The target is an acid phosphatase from Actinomycetes.

Target sequence: MPRLLPAALTALALIVPAPPATAAQTRKLPSESVWLADVHADMVGSRAFLADRVASAVAGERLAINLDIDNTSLATHYAPQQPVRVVRRFARFAHRHGVAVFFNTGRDDTEAAKMQRLLGKAGFPVDRVCTRHVDEDVVVSKQRCRQSFVDSGFTVVANVGNRSTDFVGSDYERAFRLPSYGNKLS

Starting nanobody, numbered sequentially along the chain: QVQLVESGGALVQPGGSLRLSCAASGRTFDIVSMRWYRQAPGKEREWVAYISSRSGKTLYEDSVKGRFTISRDDARNTVYLQMNSLKPEDTAVYYCAADLFEGVLEVSYWGQGTQVTVSS

Predicted starting complex, target first:
Amino acid sequence: MPRLLPAALTALALIVPAPPATAAQTRKLPSESVWLADVHADMVGSRAFLADRVASAVAGERLAINLDIDNTSLATHYAPQQPVRVVRRFARFAHRHGVAVFFNTGRDDTEAAKMQRLLGKAGFPVDRVCTRHVDEDVVVSKQRCRQSFVDSGFTVVANVGNRSTDFVGSDYERAFRLPSYGNKLS
Amino acid sequence: QVQLVESGGALVQPGGSLRLSCAASGRTFDIVSMRWYRQAPGKEREWVAYISSRSGKTLYEDSVKGRFTISRDDARNTVYLQMNSLKPEDTAVYYCAADLFEGVLEVSYWGQGTQVTVSS
Repeated sequence: MPRLLPAALTALALIVPAPPATAAQTRKLPSESVWLADVHADMVGSRAFLADRVASAVAGERLAINLDIDNTSLATHYAPQQPVRVVRRFARFAHRHGVAVFFNTGRDDTEAAKMQRLLGKAGFPVDRVCTRHVDEDVVVSKQRCRQSFVDSGFTVVANVGNRSTDFVGSDYERAFRLPSYGNKLS
Repeated sequence: QVQLVESGGALVQPGGSLRLSCAASGRTFDIVSMRWYRQAPGKEREWVAYISSRSGKTLYEDSVKGRFTISRDDARNTVYLQMNSLKPEDTAVYYCAADLFEGVLEVSYWGQGTQVTVSS
């Protein structure tokens, strides 16, 4: 006896449109007070590290720190030309311990004298300011500056900056990475 | 002061080679780096190569990597740019620059340039 196959039920598939993708929220920069708290948190242990490194320096070794300027040493976005006080405290500590304070900026050579003046007015010890040359990529510039410091006979023990480009390459021992909020700070 | 004199610019066929020289005089012991730049007609000056004066570390612009080599002769205070596999787009005036720190600030000195023409 042949068994009848059950009748196939034709189901009408309703195509429900997917809800529109939620537009990605544009992340805004935080308030100045939140930014300064984040910077302070990222600088925790910096002076203790430097004190230990100075104490362990080989005889005749000349130590330096490498500092970015904008939104690292100077509060360029939130309070133009004003010092970032925790970074200035680190720089002054370095200076008191015989550690050279070198600045390494993506600003071009035409701004070098201005940066020296602003950093001095903001109360930083300033031993060198190294700038980006015309048509030089920022990563190339940052590495070249650290190489010039090492070639001058310095060991660059700390590198402080808020952009990933500050840390590409070599010629520093310890990184102190400050916030950029997805590169929204320059 | 530092004085720089470039030489070796010439007319050369595509695929050819040329070596540029940059002779430095004056405060040469204070130089921390040497660079080559070029400027083609109607274009902005662009960086080509860098060499550290002590360590000899080099950096190159992407379009010249593998074709150009920067080197130095410390005894002669001279930096070279060996240019191989030359292309018409390498046609430019080539400038040498030297960098040194005068106190806090870096100062750059420039040569007068030498003309390189790559023509088919």

All structures and outcomes here are computed predictions, and none has been checked by experiment.

## Trial 1: K57R

The binder takes K57R in CDR2, and predicted binding is unchanged. The lysine lies against target Q147 and forms a salt bridge with target D171, and the arginine does the same. Either positive side chain seems able to serve that carboxylate. Elsewhere, binder E106 loses its hydrogen bond to target H133. The starting design remains the reference, the design on which the next mutation is made and against which it is judged.

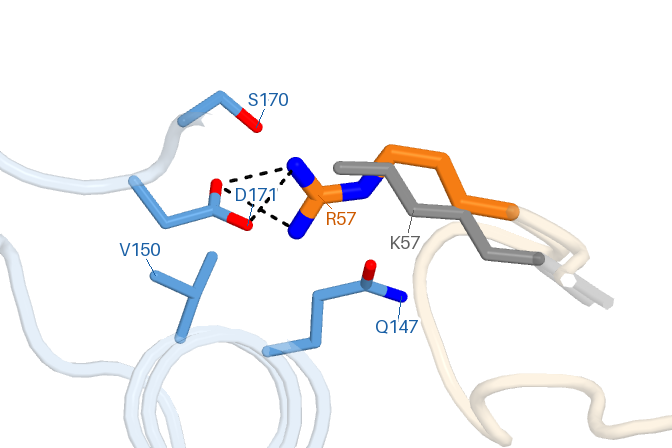
K57R, with the old side chain in gray, the new one in orange, and target Q147, V150, S170 and D171 in blue. Each close-up shows one of several predicted models, with close polar atoms joined by dashes; the description keeps to bonds found in a majority of the models.

## Trial 2: F101W

F101W, in CDR3, improves predicted binding. The phenylalanine rests on target R128, C130 and F149. Tryptophan keeps those partners, extends to target V129 and adds a hydrogen bond to target S148. The indole offers a broader face than a phenyl ring, along with an NH donor, so it probably fills this patch more completely.

Farther off, binder V32 now meets target D151 and binder L59 meets target Q143. Binder L105 loses touch with target Q116, and binder E106 is no longer near the like charge of target D109. The W101 design becomes the reference.

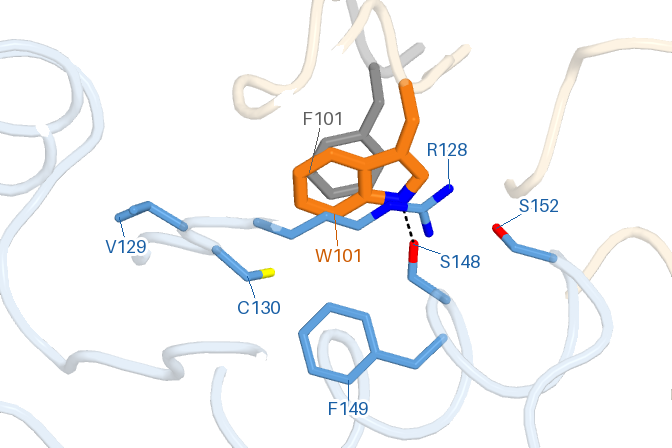
F101W among target R128, V129, C130, S148 and F149.

## Trial 3: K57R

K57R returns, now alongside W101, and again makes no real difference to predicted binding. In this reference the lysine also hydrogen-bonds to target S170. Arginine gives up that bond but retains the packing against target Q147 and the salt bridge to D171, which suggests that the charge pair matters more than the serine contact. The reference keeps K57.

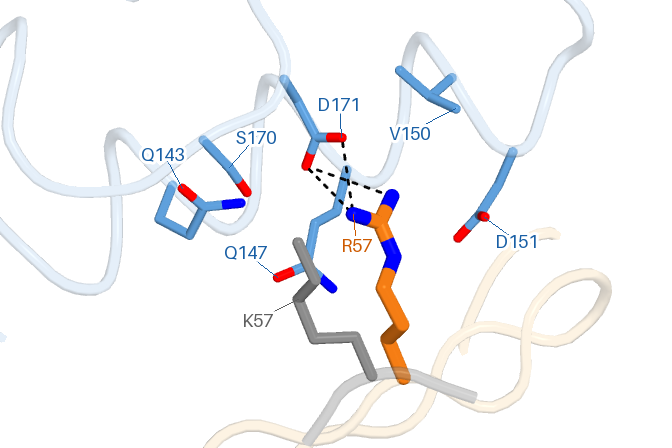
K57R beside target Q147, D151, S170 and D171.

## Trial 4: K57R and V104F

With K57R in CDR2 and V104F in CDR3 together, predicted binding is reduced. Arginine behaves as it did alone, when it was neutral, so the loss points to V104F.

The valine nestles against target Q116 and the stretch from V126 to V129, while its main chain hydrogen-bonds to that of V129. Phenylalanine preserves the backbone bond, but its packing is confined to Q116. The ring is probably too large for the space that valine occupies beside the target strand. Neither mutation is kept.

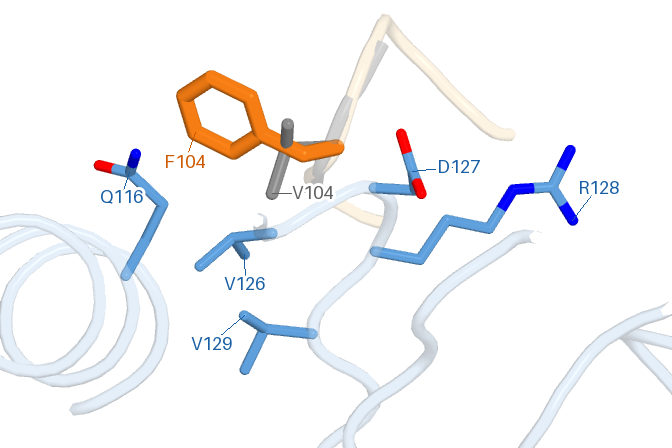
V104F with target Q116 and the segment from V126 to V129.

## Trial 5: S53L and L105I

Pairing S53L in CDR2 with L105I in CDR3 leaves predicted binding about where it was. Binder S53 only grazes target D151, and leucine there finds no lasting partner. At position 105, isoleucine sits on the same helical target residues as leucine, A112 and A113.

Among the shifts around them, binder S55 gains a hydrogen bond to target D151, while binder Y50 stops packing against target Q147. Gains and losses may cancel, but this trial cannot separate the mutations. The reference stands.

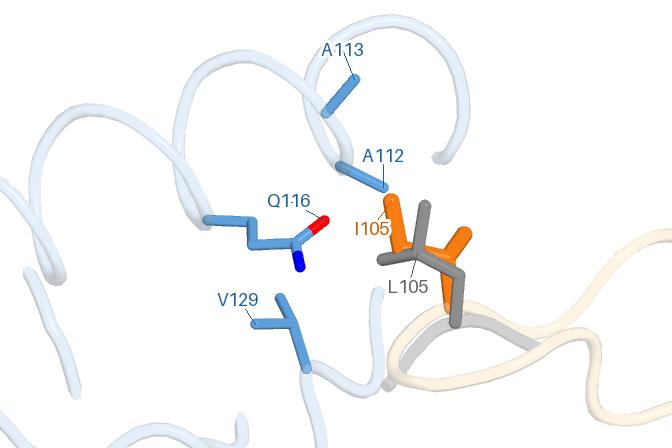
L105I next to target A112, A113, Q116 and V129.

## Trial 6: R54N

Predicted binding is unchanged by R54N in CDR2. The arginine leans on target D151 and hydrogen-bonds to its backbone, and the shorter, neutral asparagine reproduces both interactions. Despite the nearby aspartate, this position does not seem to need a positive charge or a long reach. R54 stays in the reference.

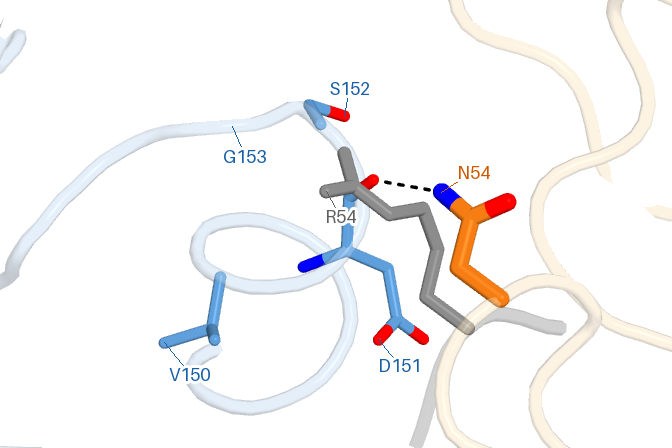
R54N alongside target V150, D151, S152 and G153.

## Trial 7: W101P

W101P in CDR3 sharply reduces predicted binding. Tryptophan covers target R128, V129, C130 and F149 and bonds to S148, whereas proline merely brushes R128. Binder E106 picks up a hydrogen bond to target S148 and binder L105 regains target Q116, but these evidently fall short of compensating.

Loss of the broad aromatic surface is the likeliest cause. Proline also restricts the backbone, which may add to the cost. The mutation is discarded.

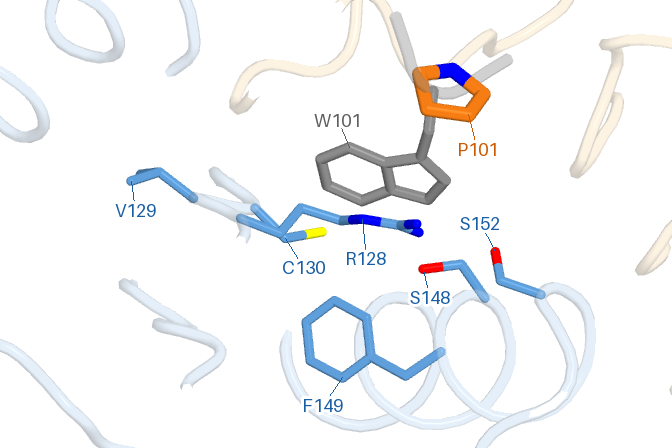
W101P with target R128, V129, C130, S148 and F149.

## Trial 8: L105I

When the CDR3 mutation L105I is made alone, predicted binding is reduced. Both isomers contact target A112 and A113, so the direct partners do not explain the drop. Isoleucine branches closer to the backbone and may nudge the loop, and neighbouring binder V104 does lose its contact with target V126.

The same mutation was tolerated in company with S53L, so its cost appears to depend on context. The reference retains L105.

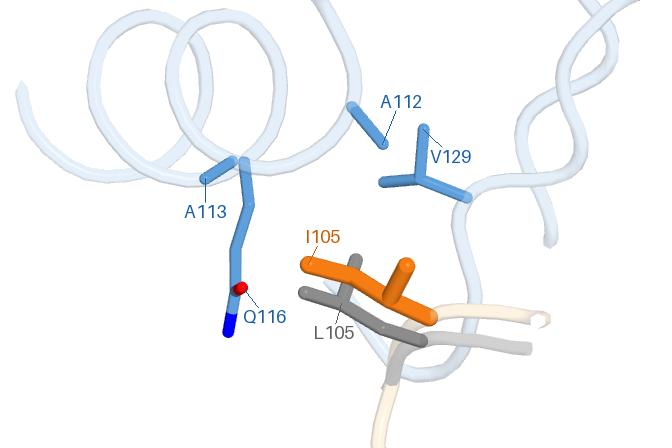
L105I facing target A112, A113, Q116 and V129.

## Trial 9: V104N

V104N puts a polar side chain into CDR3, and predicted binding is reduced. Asparagine holds on to the main-chain bond with target V129 and adds hydrogen bonds to target Q116 and the backbone of V126. Its packing, however, shrinks to Q116 and D127, without the valine's close fit against V126, R128 and V129.

An amide must shed water to make its bonds, so they may bring little net gain. Taken with V104F, this suggests that the site prefers a compact, nonpolar side chain. V104 is retained.

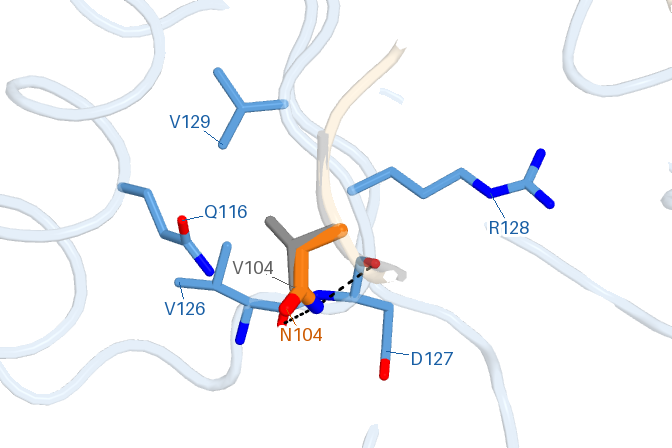
V104N beside target Q116, V126, D127, R128 and V129.

## Trial 10: G103R

G103R, also in CDR3, has no appreciable effect on predicted binding. Glycine makes only glancing contact with target D127 and R128, and arginine does no more, forming no salt bridge with the aspartate. The added side chain probably points toward solvent. It is not carried forward.

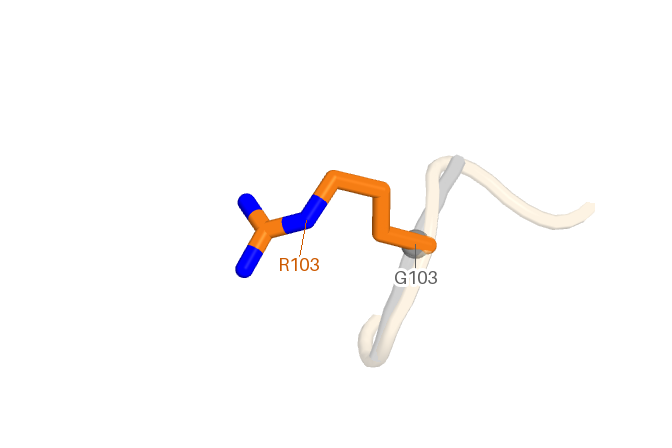
G103R on the binder, with no target residue near enough to be drawn.

## Trial 11: W101N

Predicted binding is greatly reduced with W101N in CDR3. The variant cannot be placed reliably on the target, so there are no new contacts to interpret. A small amide is unlikely to replace the indole's coverage of target R128, V129, C130 and F149, even though it can donate a hydrogen bond. As with proline, the result suggests that a large aromatic residue here anchors the interface. The reference keeps its tryptophan.

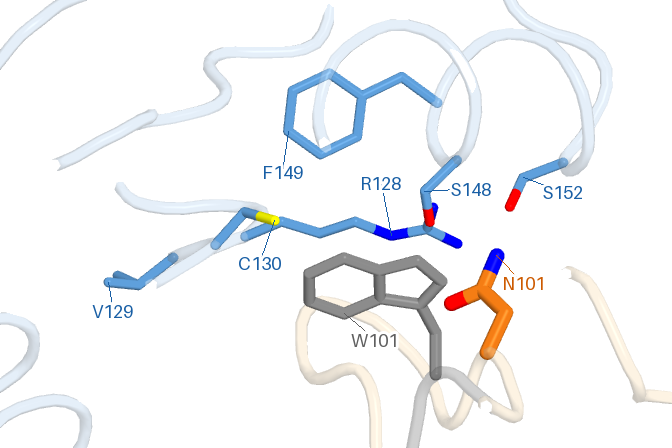
W101N laid onto the reference pose, with target R128, V129, C130, S148 and F149.

## Trial 12: L105V

Shortening a CDR3 side chain with L105V reduces predicted binding. Leucine spans target A112 and A113, but valine reaches only A112. Alanines leave a fairly flat helix surface, and leucine's length probably helps to cover it. Valine also shares isoleucine's branching near the backbone, which may suit this position poorly. Binder S55 gains a hydrogen bond to target D151 without rescuing the design, and L105 stays.

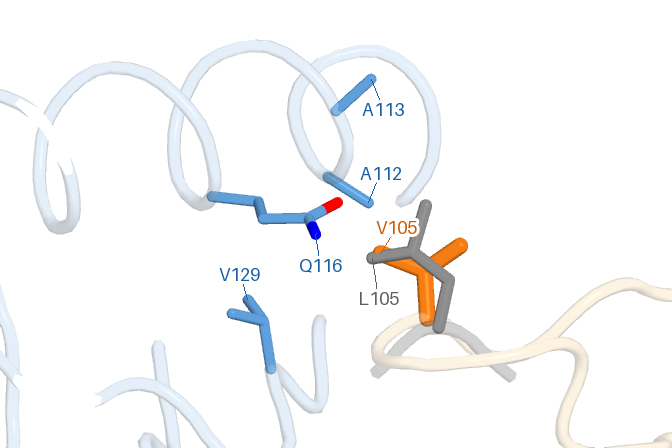
L105V near target A112, A113, Q116 and V129.

## Trial 13: S52G

Removing a CDR2 side chain with S52G improves predicted binding. Serine hydrogen-bonds to target D151, while glycine hardly reaches it. The neighbours take over, however: binder R54 and S55 now bond to D151 through their backbones, and the S55 side chain joins in.

Glycine's small size and conformational freedom plausibly let the loop settle around the aspartate. The S55 side-chain bond has appeared before without a net benefit, so the backbone bonds may be the more telling change. This design, with G52 and W101, becomes the reference.

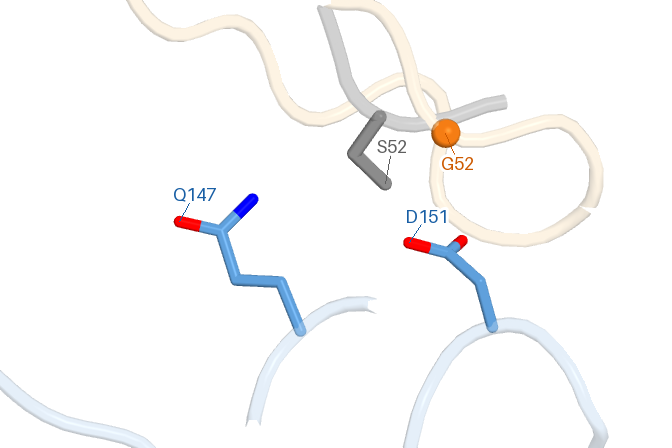
S52G with target Q147 and D151.

## Trial 14: F29S and S33T

F29S and S33T arrive together in CDR1, and predicted binding is greatly improved. Position 29 has no stable contact with the target before or after. Serine at 33 has none either, and threonine just skims target S148.

The clearer changes lie elsewhere. Binder V32 settles against target S148, and binder Y50 trades its packing on target Q147 for packing and a hydrogen bond with target E136. Meanwhile, the bond from the binder's R54 backbone to target D151 disappears, as does that from binder W101 to target S148.

An altered CDR1 may reseat the binder, but the contacts do not account for so large a gain, and neither mutation can be credited alone. Both pass into the new reference.

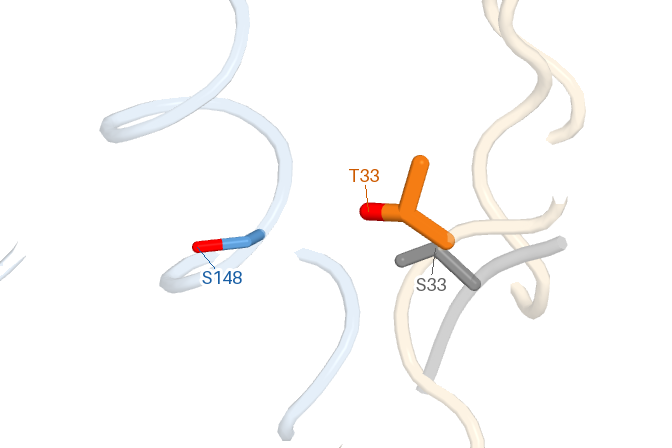
S33T next to target S148.

## Trial 15: S55V and D99A

Combining S55V in CDR2 with D99A in CDR3 leaves predicted binding strongly reduced. In the reference, binder S55 bonds to target D151 through both backbone and side chain, and binder D99 hydrogen-bonds to target H133. Valine and alanine lack the polar groups for those side-chain bonds, and the variant has no dependable modelled position on the target. Either mutation, or both, could be responsible, and neither is kept.

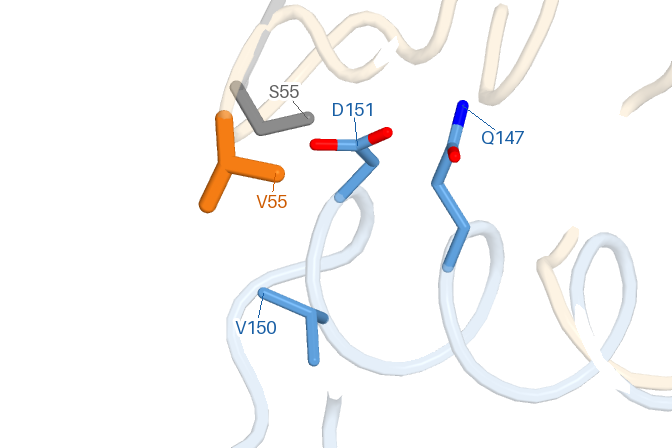
S55V superimposed on the reference pose, with target Q147, V150 and D151.

## The resulting design

The best design overall carries F29S, S33T, S52G and F101W. Its predicted binding is greatly improved over the start, and its interface is modelled with confidence.

Final sequence: QVQLVESGGALVQPGGSLRLSCAASGRTSDIVTMRWYRQAPGKEREWVAYIGSRSGKTLYEDSVKGRFTISRDDARNTVYLQMNSLKPEDTAVYYCAADLWEGVLEVSYWGQGTQVTVSS

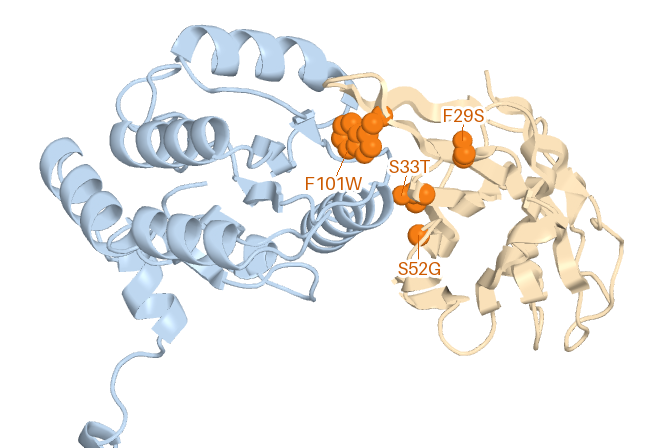
The whole final complex, with the target in pale blue, the binder in pale orange and the side chains that differ from the start as orange spheres.

## What this target wants from a binder

The predictions favor a CDR3 with closely fitted hydrophobic side chains. Position 101 needs a large aromatic residue, with tryptophan the best tried, over target R128, V129, C130 and F149. Position 104 suits a compact valine whose backbone pairs with target V129, and position 105 suits a leucine across target A112 and A113.

In CDR2, they favor glycine at 52, with S55 bonding to target D151. Lysine or arginine serves at 57, opposite target D171. In CDR1, S29 and T33 are favored as a pair. The modelled interface also includes binder D99 at target H133, along with positions that were never varied, notably binder Y37 at target V134, W47 at target V140, Y50 at target E136, and E106 in a salt bridge with target R144.

The predictions argue against proline or a small polar residue at binder position 101, a bulky ring or an amide at 104, and valine or isoleucine as a lone change at 105. They also disfavor making 55 and 99 nonpolar together. The mutations tried at 54 and 103 are tolerated but bring no predicted gain.